# Side-chain swaps in a nanobody against a Bacillales group-specific protein

Target, a group-specific protein from Bacillales: MFDIKIDERKIEELFLKELRKRLDQIEQRKTFWDMKELCKQTSMSENTIKEKFFYDERFPKYKIGGKWYFPVLEAESFLLMWIKEQ

Starting nanobody, numbered sequentially along the chain: QVQLVESGGGSVQAGGSLRLSCAASGSSISDYDMGWYRQAPGKQRELVAAIDDDGKTQYADFVKGRFTISRDNAKNTVYLQMNSLKPEDTAVYYCKAMGGPDYTVYGSQDYWGQGTQVTVSS

Folding the sequences together gives this model.
């Protein structure tokens, strides 16, 4: 159909640009975790989280649109304190 | 807005039983996770039991099967059945509603009751 000729240098530029974009996305910190992400970040099941600390008064959690969300900085601070008490 | 009023507290001898009630008004609690917390003098308030909007329960380790949380959404009420009470269970018991549909710009609103005293004598 069309014969598109892209020089090797332009392909390399596009690849490096895309690679940098993806590396920046990987390093980007989330503001909130959902329950799936909380499970991933703690290496715990939802049931374990609810058993261990979910209902601890100090654990920051917010329900928005029927889903639980956790502010990352506050949740991390709580978890570091909480683990030392175990 | 939800208002919570606890009742059923009092004095009981060790080994006895009490049933706490948490009557809610203002809005239905059916969409809320509900919890019972307790605070002894000079101590931090701690979870006793929780029940989610699907009826799934969680208990603190010190409960050891002695307490049962339940909810009756038709009566807009949450209960804590406390059996085999020990002197160390002496505290003010608070009901909490969390994660309901009431929202602010900062997330969902939690609500607390005023507390009910439980005293267990040896």
């Amino acid at each position: 159909m069309f014969d598109i000729k892209i020089d090797e240098r332009k392909i390399e530029e596009l690849f490096l640009k895309e690679l940098r974009k993806r590396l920046d996305q990987i390093e980007q910190r989330k503001t909130f975790w959902d329950m799936k992400e909380l499970c991933k970040q703690t290496s715990m099941s939802e049931n374990t989280i609810k058993e261990k600390f979910f209902y601890d008064e100090r654990f920051p959690k917010y329900k928005i649109g029927g889903k639980w969300y956790f502010p990352v900085l506050e949740a991390e601070s709580f978890l570091l304190m909480w683990i030392k008490e175990q | 807005q939800v208002q919570l009023v606890e009742s059923g507290g009092g004095s009981v001898q060790a080994g006895g039983s009490l049933r706490l009630s948490c009557a809610a008004s203002g809005s239905s609690i059916s969409d809320y996770d509900m919890g019972w917390y307790r605070q002894a003098p000079g101590k931090q308030r701690e979870l006793v039991a929780a029940i989610d909007d699907d009826g799934k329960t969680q208990y603190a380790d010190f409960v050891k099967g002695r307490f049962t949380i339940s909810r009756d959404n038709a009566k807009n009420t949450v209960y804590l059945q406390m059996n085999s009470l020990k002197p160390e269970d002496t505290a003010v018991y608070y009901c909490k509603a969390m994660g309901g549909p009431d929202y602010t710009v900062y997330g969902s609103q939690d609500y607390w009751g005023q507390g009910t005293q439980v005293t267990v004598s040896s």

All structures and outcomes here are computed, with each swap's effect judged from a modelled interface rather than measured.

## Step 1: Lys56Tyr, Gly99Asp

The binder's Lys56 (CDR2) grazes target Asn47, and its Gly99 (CDR3) grazes target Lys63 and Trp68. Computed binding goes down sharply, with no reliable docking. An aspartate might crowd the space glycine leaves, but the tyrosine could also be responsible.

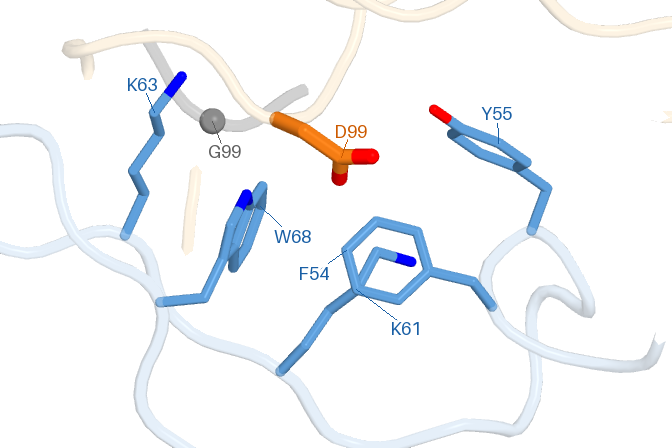
Gly99Asp near target Lys63 and Trp68, with the old side chain gray, the new one orange and target residues blue. Throughout, dashed lines are the polar contacts of just the one model drawn; only those that persist from model to model count as bonds in the text.

## Step 2: Ala50Tyr, Gln58Val, Tyr106Leu, Ser108Gln

In CDR2, Ala50 rests against target Tyr55, and Gln58 against target Lys50, Glu51 and Tyr55. In CDR3, Tyr106 brushes target Tyr62, and Ser108 hydrogen-bonds to the backbone of target Lys63.

Predicted affinity decreases. Tyr50 and Val58 keep the same partners, but Leu106 loses contact and Gln108 lacks the hydrogen bond. Despite gains elsewhere, binder Leu47, Tyr103 and Trp112 lose their packing, suggesting that the larger side chains disturb the fit.

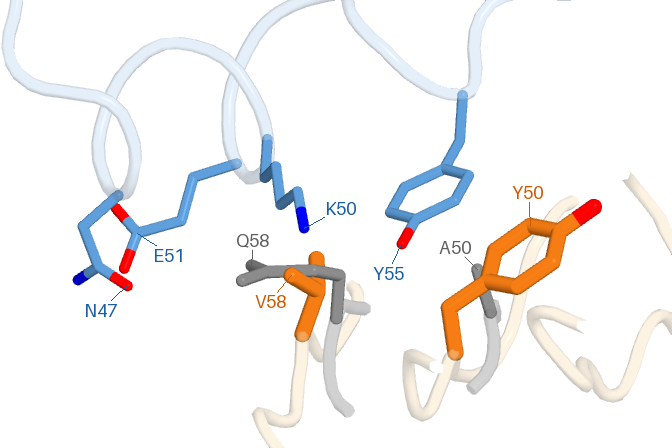
Gln58Val and Ala50Tyr beside target Lys50, Glu51 and Tyr55.

## Step 3: Asp31His, Asp33Ala, Ala50Leu, Asp52Tyr

In CDR1, Asp31 skims target Lys63, and Asp33 hydrogen-bonds to target Tyr55, which Ala50 also touches. Asp52 (CDR2) forms a salt bridge with target Lys50. Predicted affinity decreases steeply, and no dependable pose emerges. Stripping acidic groups from a lysine-rich interface is a plausible cause.

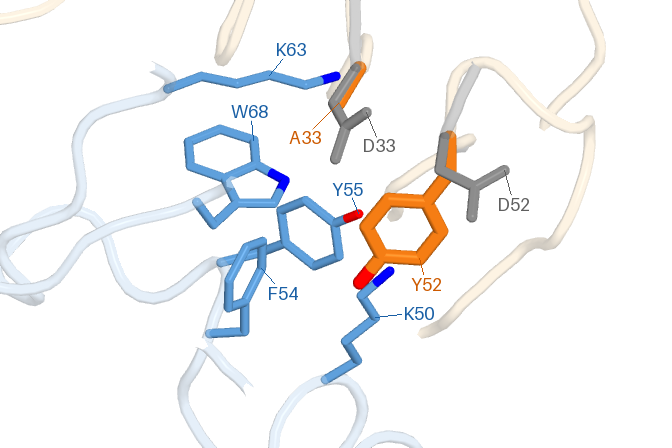
Asp33Ala and Asp52Tyr, laid onto the earlier pose, near target Lys50 and Tyr55.

## Step 4: Asp31Asn, Asp33Ile, Gly99Pro, Gly107Ala

Asp33 bonds to target Tyr55, while Asp31, Gly99 and Gly107 (CDR3) lightly touch the target's Tyr62, Lys63 and Trp68 patch. Computed binding goes far down, leaving placement uncertain. Isoleucine cannot supply Asp33's hydrogen bond, and replacing glycines may restrict the loop's shape.

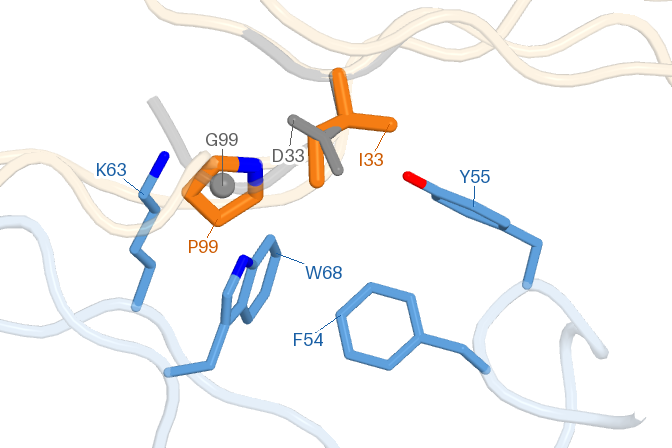
Asp33Ile and Gly99Pro, laid onto the earlier pose, near target Tyr55, Lys63 and Trp68.

## Step 5: Asp53Tyr, Tyr103Asn, Tyr106Glu, Ser108Asp

Asp53 (CDR2) pairs with target Lys63, whose backbone binds Ser108. Tyr103 (CDR3) leans on target Ile64, and Tyr106 brushes target Tyr62. Computed binding goes down. None of the replacements holds a steady contact, and the lost salt bridge may contribute.

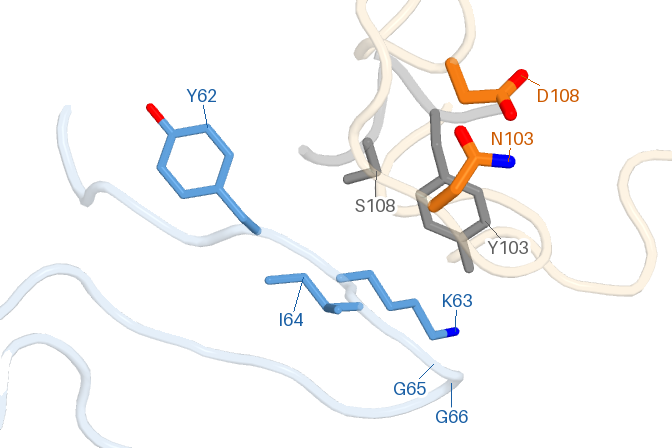
Tyr103Asn and Ser108Asp along target Tyr62 to Gly66.

## Step 6: Asp33Ile, Gly107Val

Asp33 bonds to and lies against target Tyr55, while Gly107 just reaches target Tyr62. The result is a large decrease in predicted affinity, without a credible pose. Either the missing polar group or a branched side chain in place of glycine could explain it.

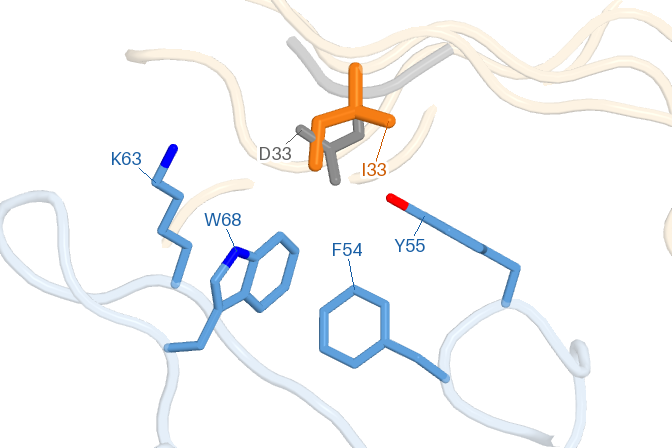
Asp33Ile near target Phe54, Tyr55 and Trp68.

## Step 7: Lys56Arg, Tyr106Trp

Lys56 and Tyr106 make glancing contact with target Asn47 and Tyr62, respectively. Predicted affinity is essentially unchanged. Arg56 sits near the like-charged target Lys50, and Trp106 still only grazes Tyr62, so these conservative swaps appear to add little. The starting sequence remains the best design so far.

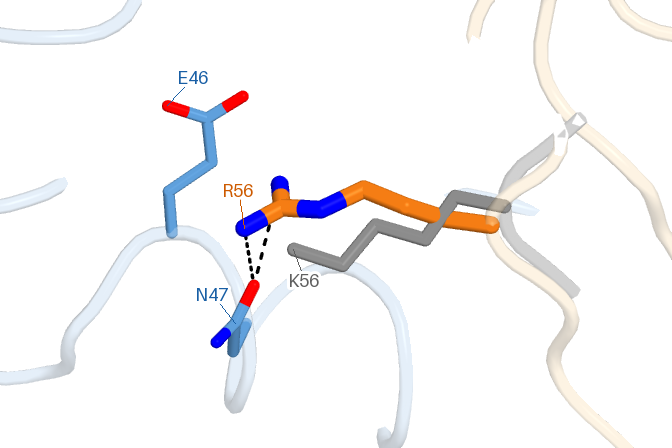
Lys56Arg near target Glu46 and Asn47.

## Step 8: Thr57Pro, Gln58Thr

Thr57 (CDR2) has no stable partner, while Gln58 lies across target Lys50, Glu51 and Tyr55. Computed binding goes up, and both swaps are carried forward.

Thr58 keeps contact with Glu51 and Tyr55, and binder Asp31 gains a backbone hydrogen bond to target Lys63. Pro57 stays clear of the target but may stiffen CDR2. The swaps' separate contributions are unknown.

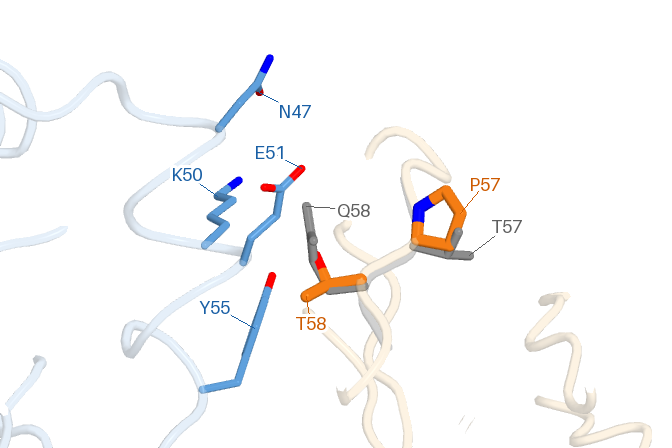
Gln58Thr and Thr57Pro near target Lys50, Glu51 and Tyr55.

## Step 9: Pro101Asp, Tyr103Gly, Tyr106Phe, Gln109Asn

In CDR3, Pro101 and Gln109 lack steady contacts, and Tyr106 brushes target Tyr62. Tyr103 now rests on target Lys63 and Ile64 and hydrogen-bonds to the Gly65 backbone. Predicted affinity increases, making this the best design so far, with all four swaps retained.

Asp101 hydrogen-bonds to the backbone of target Gly65 and Gly66, and binder Asp33 gains packing against target Trp68. Gly103 and Asn109 make no lasting contact, and Phe106 still grazes Tyr62. A carboxylate suits the exposed backbone of a glycine loop and may outweigh the lost tyrosine, although no variant isolates it.

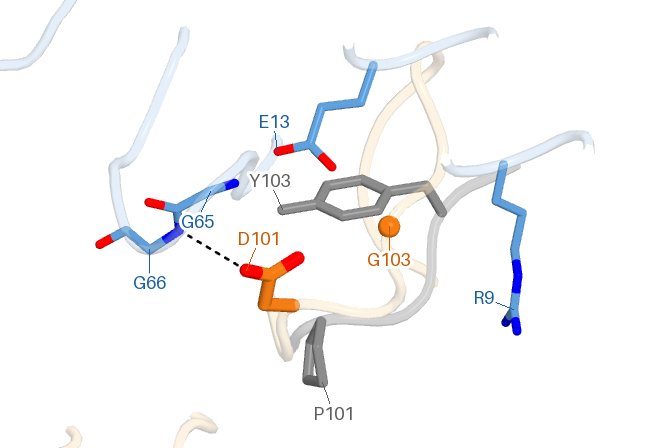
Tyr103Gly and Pro101Asp near target Gly65 and Gly66, with the old binder laid onto the new pose.

## Step 10: Lys56Leu, Gly99Glu, Gly103Gln, Ser108Val

Lys56 now hydrogen-bonds to target Asn47, and Ser108 to the target's Lys63 backbone. Gly99 skims target Lys63 and Trp68, while Gly103 is free. Computed binding goes down markedly. Both hydrogen bonds disappear, as does binder Asp101's bond to target Gly65. Glu99 only brushes Lys63 and may distort CDR3.

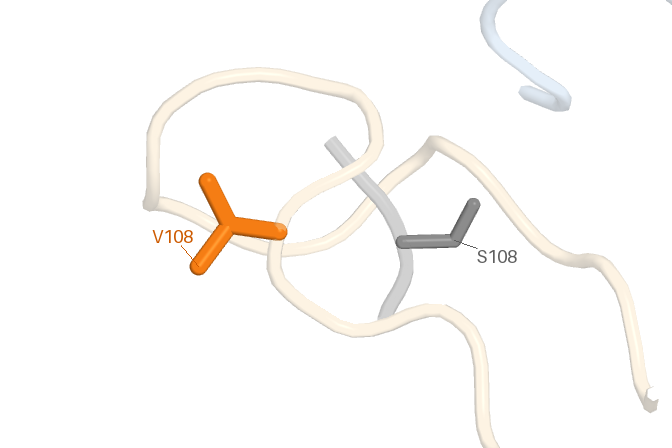
Ser108Val, with the old binder laid onto the new pose and no target residue close enough to draw.

## Step 11: Lys56Ser, Gly103Asp, Thr104Ala, Ser108Tyr

Lys56 and Ser108 bond to target Asn47 and Lys63, whereas Gly103 and Thr104 (CDR3) have no steady partners. Computed binding stays about level, and the swaps are not kept.

Only Ala104 reaches the target, grazing Lys63. The same hydrogen bonds vanish as in step 10, so contacts do not explain the difference. This leaves Gly99Glu a suspect in that earlier drop.

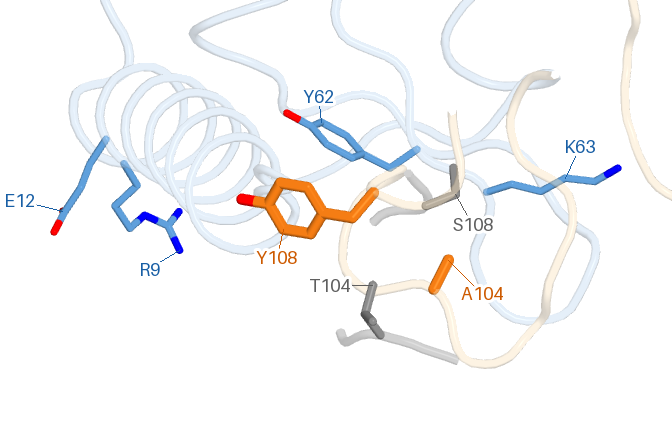
Ser108Tyr and Thr104Ala near target Tyr62 and Lys63.

## Step 12: Lys96Val, Gly99Ala

Lys96 (CDR3) sits near the like-charged target Lys61, and Gly99 grazes target Lys63 and Trp68. Predicted affinity decreases greatly, although the charge conflict is gone. The pose shifts, with Ala99 also brushing target Tyr62. Even a methyl group may be too much at 99, or Lys96 may support the loop.

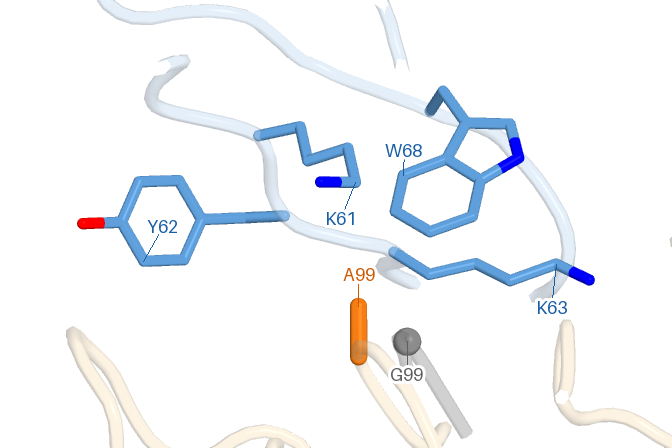
Gly99Ala near target Tyr62, Lys63 and Trp68.

## Step 13: Asp33Glu, Thr58Asn, Gly103Lys, Thr104Pro

Asp33 touches target Tyr55 and Trp68, Thr58 touches target Tyr55, and Gly103 and Thr104 are unengaged. Down goes computed binding.

Glu33 adds a salt bridge to target Lys50 and a hydrogen bond to Trp68, while Asn58 reaches target Lys50 and Pro104 meets target Ile64. Binder Tyr37 loses its packing on target Glu57, but overall the contacts do not account for the decrease.

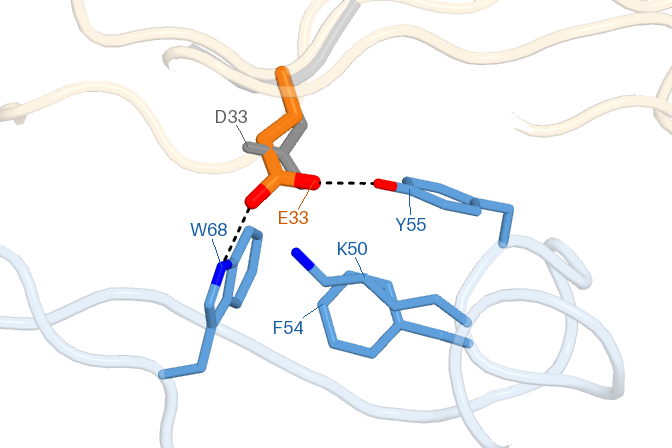
Asp33Glu among target Lys50, Tyr55 and Trp68.

## Step 14: Asp53Leu, Gly99Arg, Phe106Gln, Gly107Arg

Asp53 pairs with target Lys63, while Gly99, Phe106 and Gly107 skim the target strand from Tyr62 to Ile64. Predicted affinity decreases sharply, with no trustworthy docking. Removing an acid and adding arginines probably suits this lysine-bearing strand poorly, and the glycine sites may lack room.

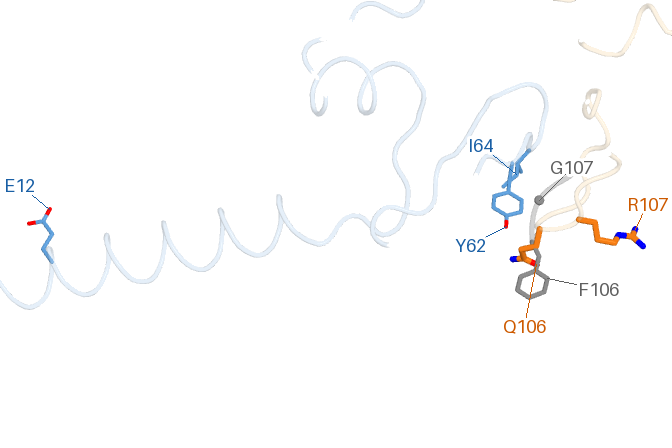
Phe106Gln and Gly107Arg near target Tyr62 and Ile64.

## Step 15: Ala50Phe, Gly99Ser, Gly103Ser, Thr104Ser

Ala50 rests on target Tyr55, Gly99 grazes target Lys63 and Trp68, and Gly103 and Thr104 lack partners. Computed binding goes down heavily, and the pose is unresolved. Phenylalanine may crowd Tyr55, and serine may hinder a bend that glycine allows at 99.

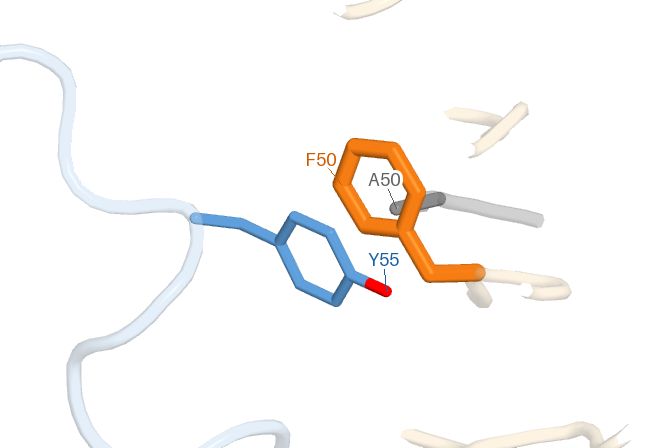
Ala50Phe beside target Tyr55.

## Step 16: Asp33Leu, Asp102Gly, Gly103Asp, Val105Phe

Asp33 bonds to target Tyr55 and touches Trp68. In CDR3, Val105 brushes target Ile64, while Asp102 and Gly103 are free. A steep decrease in predicted affinity follows.

Leu33 nestles against target Phe54, Tyr55 and Trp68, and Phe105 against target Phe32 and Ile64. This extra hydrophobic contact apparently cannot offset the other changes, including the lost hydrogen bonds from binder positions 33 and 101.

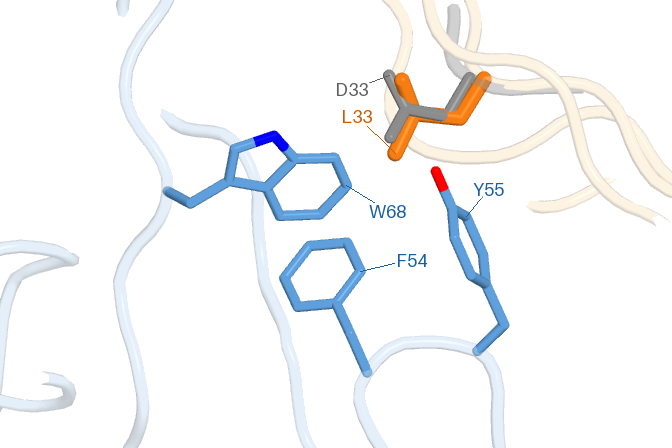
Asp33Leu against target Phe54, Tyr55 and Trp68.

## Final design and target preferences

The best design overall comes from step 9 and carries Thr57Pro, Gln58Thr, Pro101Asp, Tyr103Gly, Tyr106Phe and Gln109Asn. Its interface is confidently modelled, and its predicted affinity exceeds that of the starting nanobody.

Final sequence: QVQLVESGGGSVQAGGSLRLSCAASGSSISDYDMGWYRQAPGKQRELVAAIDDDGKPTYADFVKGRFTISRDNAKNTVYLQMNSLKPEDTAVYYCKAMGGDDGTVFGSNDYWGQGTQVTVSS

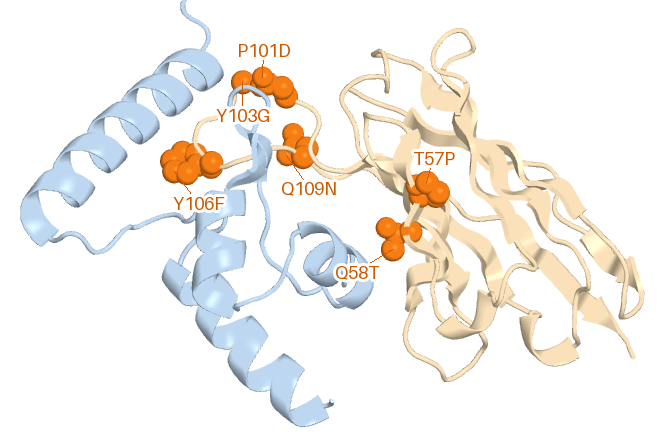
The final complex, with the target pale blue, the binder pale orange and side chains that differ from the start as orange spheres.

The predictions favor enclosing target Tyr55 with binder Leu47, a small Ala50, a compact Thr58 and Met98, with hydrogen bonds from Asp33 and Tyr37. They also favor complementary charges: binder Asp52 and Asp53 meet target Lys50 and Lys63, and framework Arg45 meets target Glu57, flanked by binder Trp112.

The target backbone from Lys63 to Gly66 suits hydrogen-bonding partners, supplied by the binder's Asp31 backbone, Ser108 and Asp101. Some of these bonds, and binder positions 56 and 103, appear to tolerate change.

The predictions disfavor replacing binder Gly99, Gly107 or Asp33, enlarging Ala50, or removing the acids at 52 and 53. Every variant doing so has lower computed binding, although each also carries other swaps.